# Side-chain changes in a minibinder against arsenate reductase

The target is arsenate reductase from Bacteroidota.

Target sequence: MTLYGIPNCDTTKKAMDWLKLNKIDFAFHNYKEAGISVQKLNEWCNKAGWEKILNKRSTTWRELPAAKQKAVTDQPSAVQVMQQNNSIIKRPVLEYKEQLLIGFDEKKYAGIFQQ

Starting minibinder sequence: GNYISARIVRRMYAILEEYKGQADEDKLDNVMERFYDLLDEEGVELPDDRLNALLRFARRYLQ

Structure prediction before any mutation:
């Protein structure tokens, strides 16, 4: 089980803290430092849709030139911009078994791990 | 709505004060995520130019 994110991001911290409090072991992938592969991004987008993986609320996205924002219209263009700008990937992302959890939702985590 | 109530503005300033003085390079993103959560909670949708203005305001405040 792997949690992906940016460690100083509050939502990533909340997810890590929740997993630790509930004594659930996980590997952490800091994609701001280690990057993330096109293959992994395609895998996530195939499961969830690129619109759910791309974080248009990030400061990095909002500061892109309007022309670059408008060029993102499909999965290949979204994956390219996310690979080049890891800060615009939703965070955290939890890979657990066959499931992909995007963002931190305490009720959703509890439903999966405390049943 | 394009309207931000005085109550929402007060909460936004409270959020800004939580992060002011922090050295963390990710504090602006953390603040903006808190703002988005607040706007979502209040049912307020802002157009992109207003969101960009809010971002610029938060950046100046946190300097």
């Amino acid at each position: 089980m792997t949690l992906y994110g940016i460690p100083n991001c509050d939502t990533t911290k909340k997810a890590m803290d929740w997993l630790k409090l509930n004594k659930i072991d996980f590997a952490f992938h800091n994609y701001k430092e280690a990057g993330i592969s096109v293959q992994k991004l395609n895998e996530w987008c195939n499961k969830a849709g690129w619109e759910k993986i791309l974080n248009k609320r990030s400061t990095t996205w909002r500061e892109l030139p309007a022309a670059k924002q408008k060029a993102v219209t499909d999965q290949p263009s979204a994956v390219q911009v996310m690979q080049q700008n890891n800060s615009i990937i939703k965070r955290p992302v939890l890979e657990y078994k066959e499931q992909l959890l995007i963002g931190f939702d305490e009720k959703k985590y509890a439903g999966i791990f405390q049943q | 709505g394009n309207y931000i109530s005085a109550r929402i503005v007060r909460r936004m300033y409270a959020i800004l004060e939580e992060y002011k003085g922090q050295a963390d390079e990710d504090k602006l993103d953390n603040v903006m995520e808190r703002f988005y959560d607040l706007l979502d909670e209040e049912g307020v949708e802002l157009p992109d130019d207003r969101l960009n203005a809010l971002l610029r305001f938060a950046r100046r405040y946190l300097q």

All structures and binding outcomes here are computed predictions of the interface, and none has been tested by experiment.

## Helix 2 and the neighboring part of helix 3

The D29G variant is predicted to bind the target far worse than the starting sequence. In helix 2 of the binder, D29 rests against target T59, hydrogen-bonds to its side chain and backbone, and forms a salt bridge with target R91. Glycine has no side chain to do this work and tends to destabilize helices, which may explain why no reliable binding mode emerges.

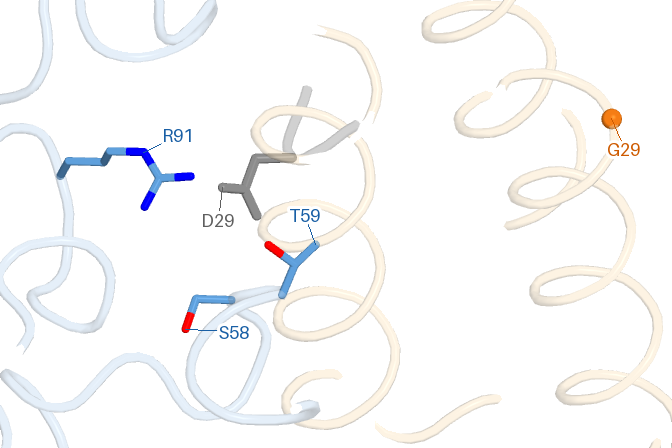
D29G laid onto the earlier pose near target S58, T59 and R91, with the old side chain gray, the new residue orange and target residues blue. Each close-up shows one of several predicted models, with close polar atoms joined by dashes; the text goes by what most predictions agree on, which may be fewer bonds.

Per the model, D26Q probably does not alter affinity. In helix 2, glutamine gives up the aspartate's salt bridge with target K32, keeps contact with target N8 and reaches target I6. Binder D29 also loses its bridge to target R91. The added packing may offset these losses, and the parent sequence stays unchanged.

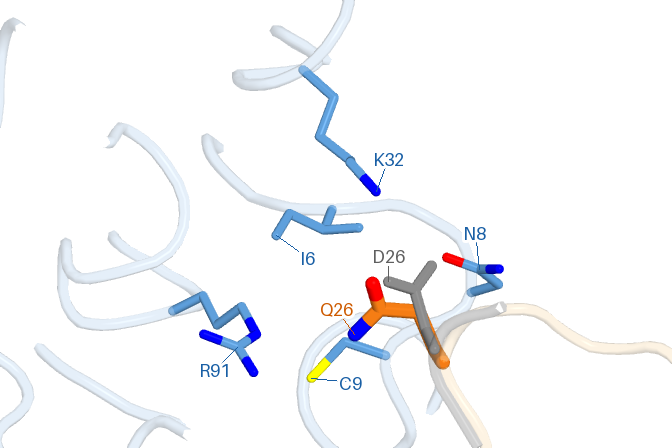
D26Q with target I6, N8, C9, K32 and R91.

For D29T, the computed effect on binding is strongly unfavorable, and the binder cannot be placed with confidence. Threonine can form hydrogen bonds, but it is uncharged and branches near the backbone, so it probably cannot engage target T59 and R91 as aspartate does.

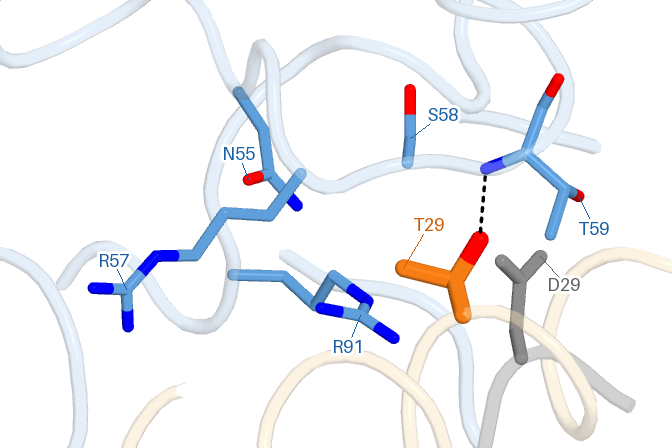
D29T with target N55, R57, S58, T59 and R91.

The N52L variant is expected to bind about as well as the parent sequence. In helix 3, N52 only grazes target R62, whereas leucine lies against it, as binder L55 now does too. This extra nonpolar contact brings no evident gain, and the change is not kept.

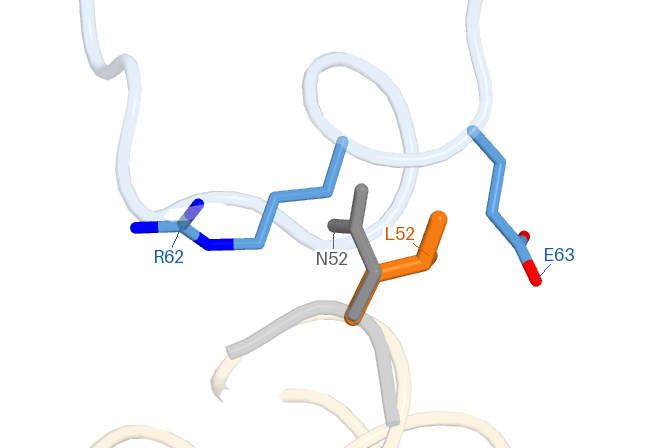
N52L beside target R62 and E63.

## The charged surface around target R57 and E63

According to the model, D40E probably boosts affinity. Both acids at this helix 2 position form a salt bridge with target R57, but with the longer glutamate, binder E33 and D37 also pair with that arginine, and E33 packs against it. A fuller acidic cluster plausibly outweighs the loss of the bridge between binder D29 and target R91. This design becomes the parent sequence.

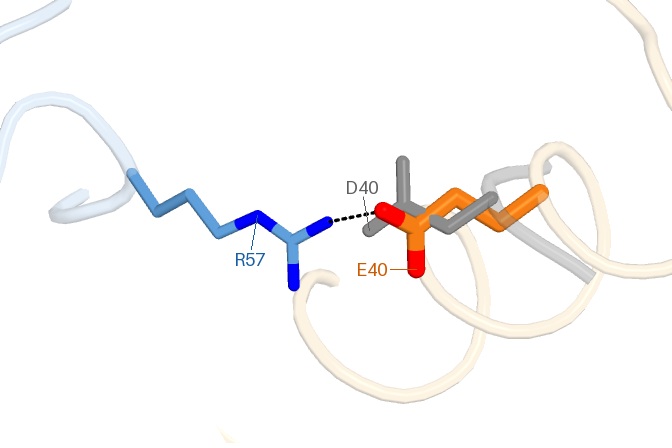
D40E beside target R57.

The predicted effect of E25R is unfavorable for binding. Near the start of helix 2, E25 pairs with target K32, whereas arginine finds no lasting partner. Binder D29 regains target R91 and binder Y36 bonds to the backbone of target R57, although binder E33 stops packing there. Placing a positive charge near the target lysine may be the larger influence, and E25 stays.

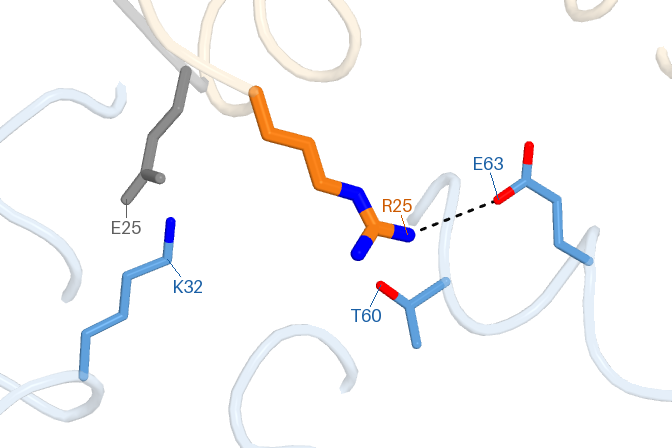
E25R with target K32, T60 and E63.

The R59S variant is modelled to bind worse. Binder R59, in helix 3, forms a salt bridge with target E63, while serine makes no consistent contact. Binder L55 also loses its packing against that glutamate, suggesting that the long, positive side chain helps hold this end of the helix in place. Arginine is retained.

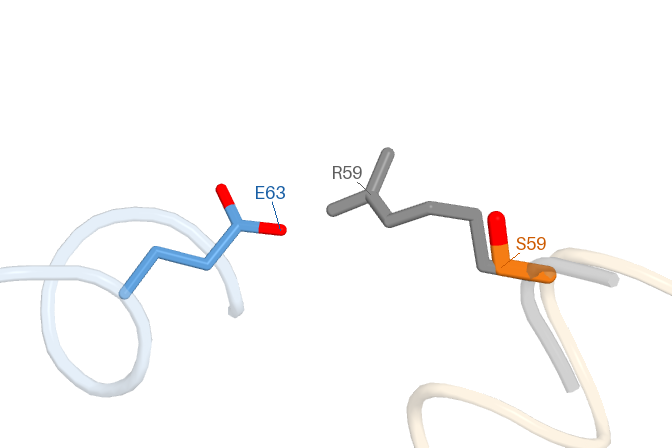
R59S beside target E63.

Per the model, L55M probably raises affinity. Methionine in helix 3 touches the same target residues as leucine, namely T59, R62 and E63, and its flexible, unbranched chain may fit them more closely. Elsewhere, binder D29 recovers its bridge to target R91. At target R57, binder Y36 gains a backbone hydrogen bond, while E33 packing and the D37 bridge disappear. L55M joins D40E in the parent sequence.

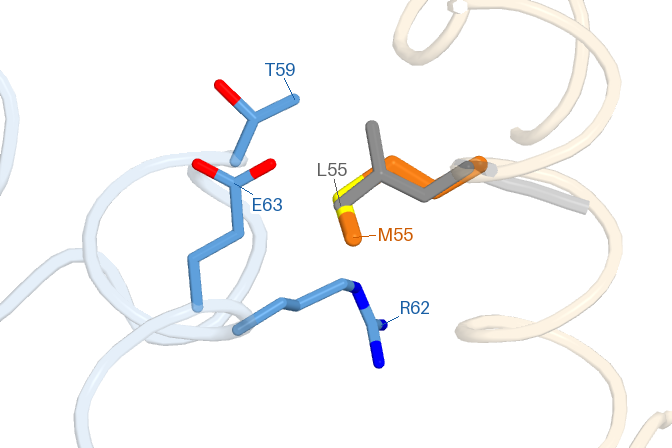
L55M with target T59, R62 and E63.

## The target loops and the binder helices facing them

For D24R/D26N/L51A, the computed effect is strongly unfavorable. In the binder loop, D24 packs and hydrogen-bonds with target N8, whereas arginine bonds to the N8 backbone and pairs with target D10. Binder N26 loses the aspartate's hold on target N8 and K32, and A51 in helix 3 scarcely reaches target R62, which leucine rested against. Binder N30, E33 and Y36 also lose polar contacts. The interface appears broadly loosened, but no single change can be blamed.

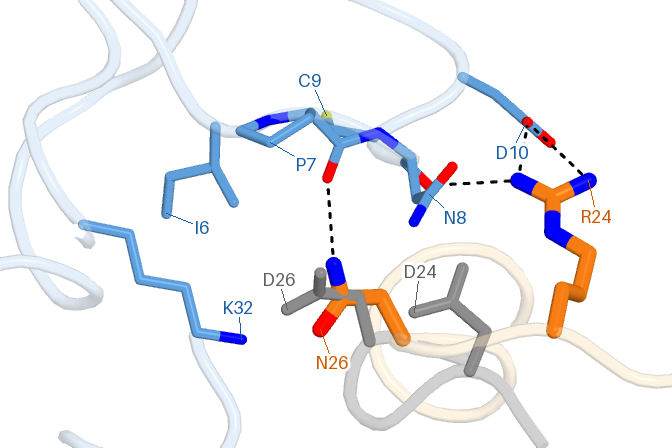
D24R and D26N with target I6, P7, N8, C9, D10 and K32.

The N30D variant is predicted to bind about as well as the parent sequence. In helix 2, aspartate keeps the hydrogen bond to the backbone of target D10 and adds contact with target C9. Lacking the amide donor, it loses the bonds to the N8 backbone and the D10 side chain, whose negative charge now lies close to its own. Binder K27 picks up the N8 backbone, perhaps in compensation, while binder E25 leaves target K32. The design is not adopted.

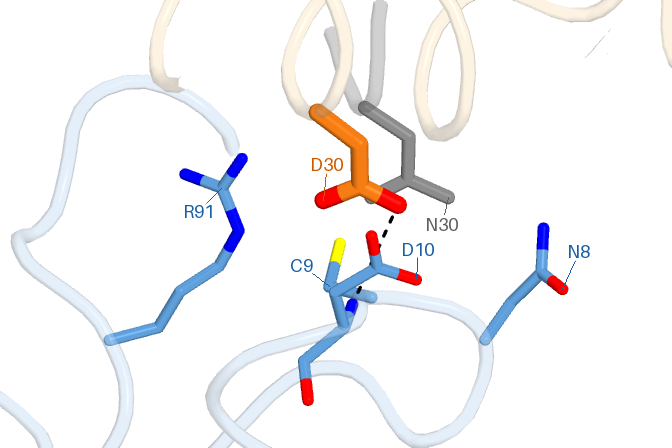
N30D with target N8, C9, D10 and R91.

In the model, D29S/M32L/L51Q probably lowers affinity sharply, and no dependable complex results. The parent sequence has D29 engaging target T59 and R91, M32 in helix 2 just brushing T59, and L51 lying against target R62. The earlier single changes at position 29 make the loss of aspartate a plausible cause, although this design does not separate the three.

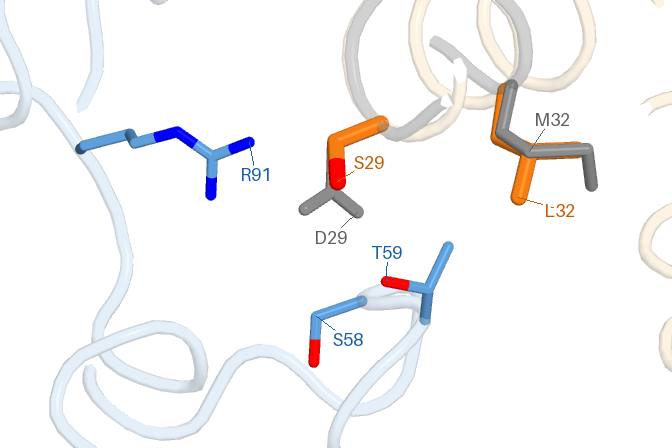
D29S and M32L with target S58, T59 and R91.

The expected effect of D49E is neutral for binding. Neither acid at this helix 3 position maintains contact with the target, so lengthening the side chain while preserving its charge presumably leaves the interface alone. The parent sequence keeps D49.

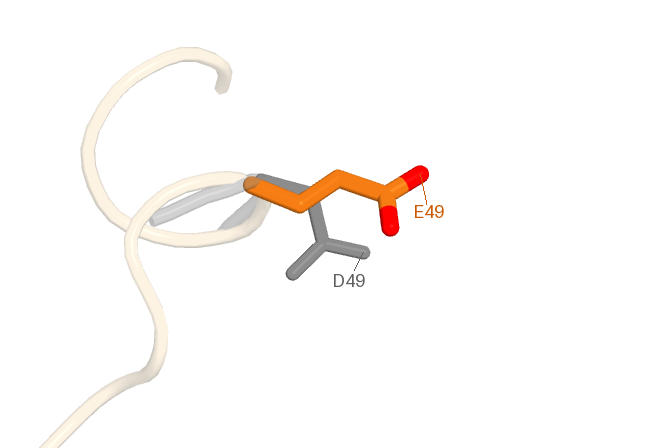
D49E, with no target residue close enough to draw.

The D29Q variant is predicted to bind worse. Glutamine preserves the hydrogen bonds to the side chain and backbone of target T59, but it packs against target S58 and R91 in place of T59 and forms no salt bridge. Those preserved bonds may explain why the penalty is smaller than with glycine or threonine. Because other designs lose the R91 bridge without a net cost, aspartate's compact shape probably matters alongside its charge.

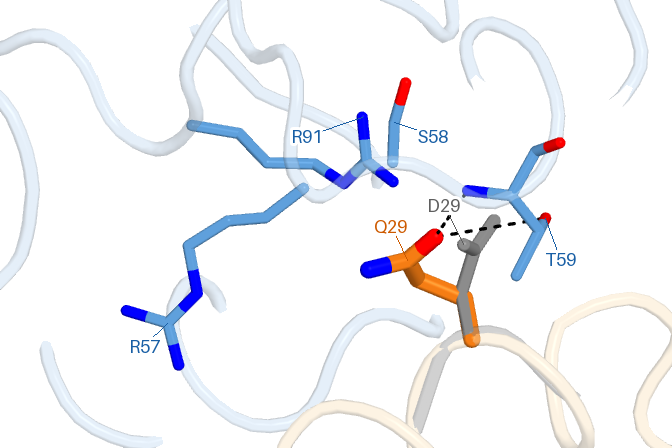
D29Q with target R57, S58, T59 and R91.

Per the model, D29Y probably causes a large drop in affinity. The binder's placement becomes uncertain, so new contacts cannot be assigned. A bulky, neutral ring is unlikely to fit where aspartate meets target T59 and R91, and D29 remains in the parent sequence.

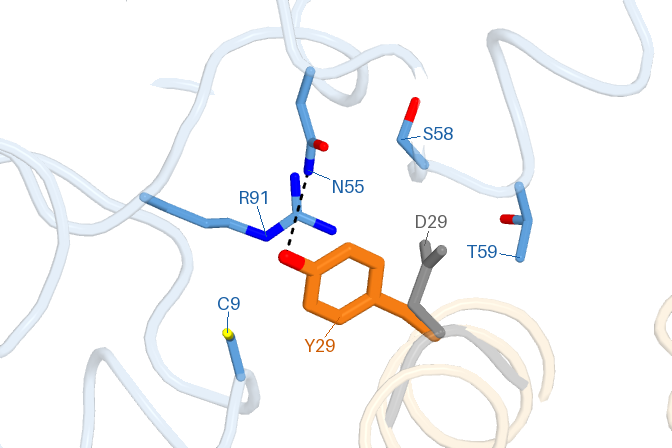
D29Y with target C9, N55, S58, T59 and R91.

For Y36E, the modelled effect is unfavorable. In helix 2, tyrosine lies against target R57 and hydrogen-bonds to its backbone and to target R62. Glutamate still touches R57 but replaces those bonds with salt bridges to the same arginines. Binder D37 also pairs with R57, and binder E33 takes over target R91 from D29. The added charge pairs apparently do not make up for the ring, whose broad face suits packing against arginine.

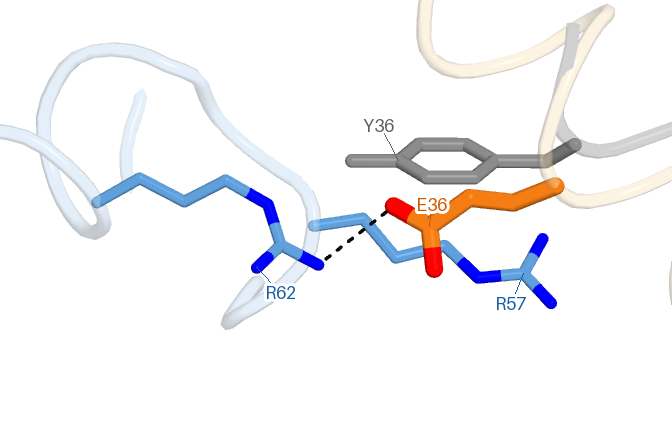
Y36E with target R57 and R62.

The D26Q variant, now built on D40E/L55M, is again predicted to bind about as well as its parent sequence. Glutamine once more exchanges the bridge to target K32 for contact with target I6 while staying against target N8. The position appears to accept either arrangement, and D26 is retained.

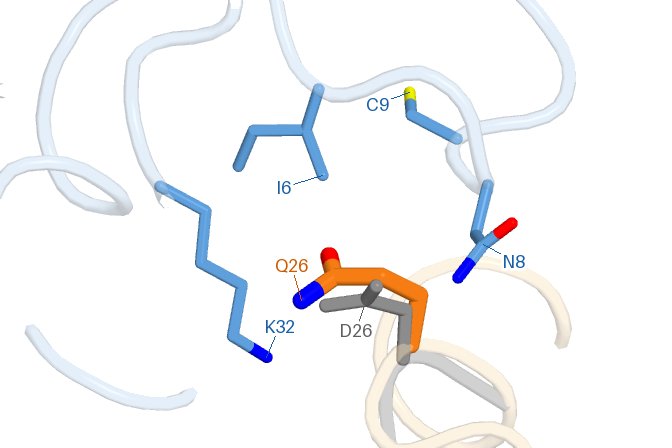
D26Q with target I6, N8, C9 and K32.

According to the model, N30D/Y36F/L51I probably boosts affinity. Binder D30 again touches target C9 and keeps its bond to the D10 backbone despite the neighboring like charge. Binder F36 stays against target R57 without tyrosine's hydrogen bonds, and I51 replaces leucine against target R62. Binder E25 trades its bridge to target K32 for a hydrogen bond to target T59. N30D alone is neutral, which points to the other changes or their combination, but the contacts do not explain the gain. All three enter the parent sequence.

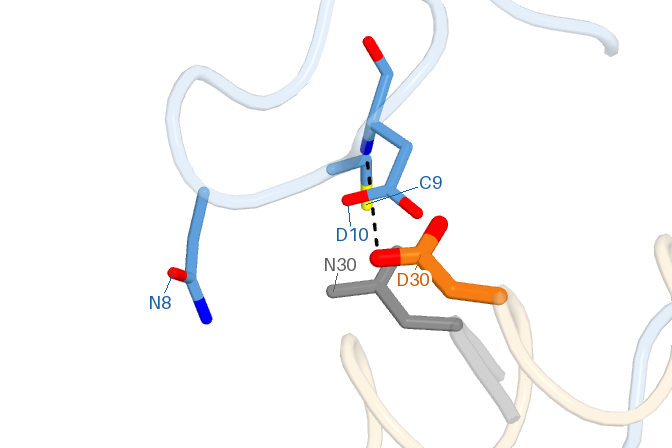
N30D with target N8, C9 and D10.

The computed effect of D30S/I51L/M55L is strongly unfavorable. Binder S30 keeps the backbone bond to target D10 but loses target C9, L51 still meets target R62, and L55 loses methionine's contact with R62. Binder E33 also loses a hydrogen bond to target N55, and new packing by binder D29 and F36 does not compensate. Undoing L55M plausibly contributes, although the individual effects are unresolved. The design is set aside.

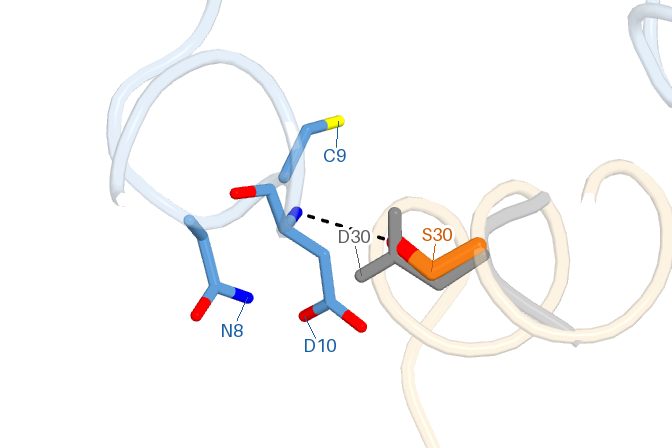
D30S with target N8, C9 and D10.

## The interface as a whole

The best design carries N30D/Y36F/D40E/L51I/L55M. It is predicted to bind far better than the starting sequence, with a confidently modelled interface.

Final sequence: GNYISARIVRRMYAILEEYKGQADEDKLDDVMERFFDLLEEEGVELPDDRINALMRFARRYLQ

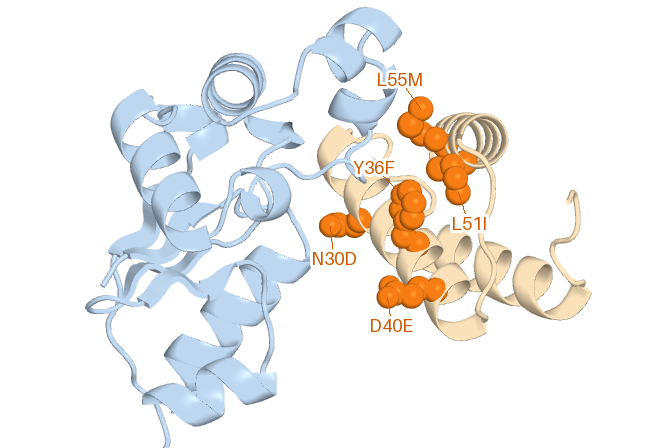
The final complex, with the target pale blue, the binder pale orange and side chains that differ from the start as orange spheres.

The predictions most clearly favor aspartate at binder position 29, where a short acid meets target T59 and R91, and every replacement tried fares worse. Further along helix 2, they favor glutamate at 40, joining E33 and D37 around target R57, and an aromatic ring at 36, whose hydroxyl appears dispensable. In helix 3, they favor methionine at 55 across target T59, R62 and E63, and arginine at 59 opposite E63. Leucine or isoleucine at 51 maintains packing on target R62, although the support for I51, F36 and D30 applies only to the three together.

The predictions tolerate glutamine at binder position 26, glutamate at 49 and leucine at 52, without benefit. They disfavor replacing D29, reversing the charge at 25, exchanging the ring at 36 for an acid and shortening R59 to serine. Added salt bridges alone do not ensure better predicted binding, and this target appears to reward complementary charge where the side chain also fits its surface.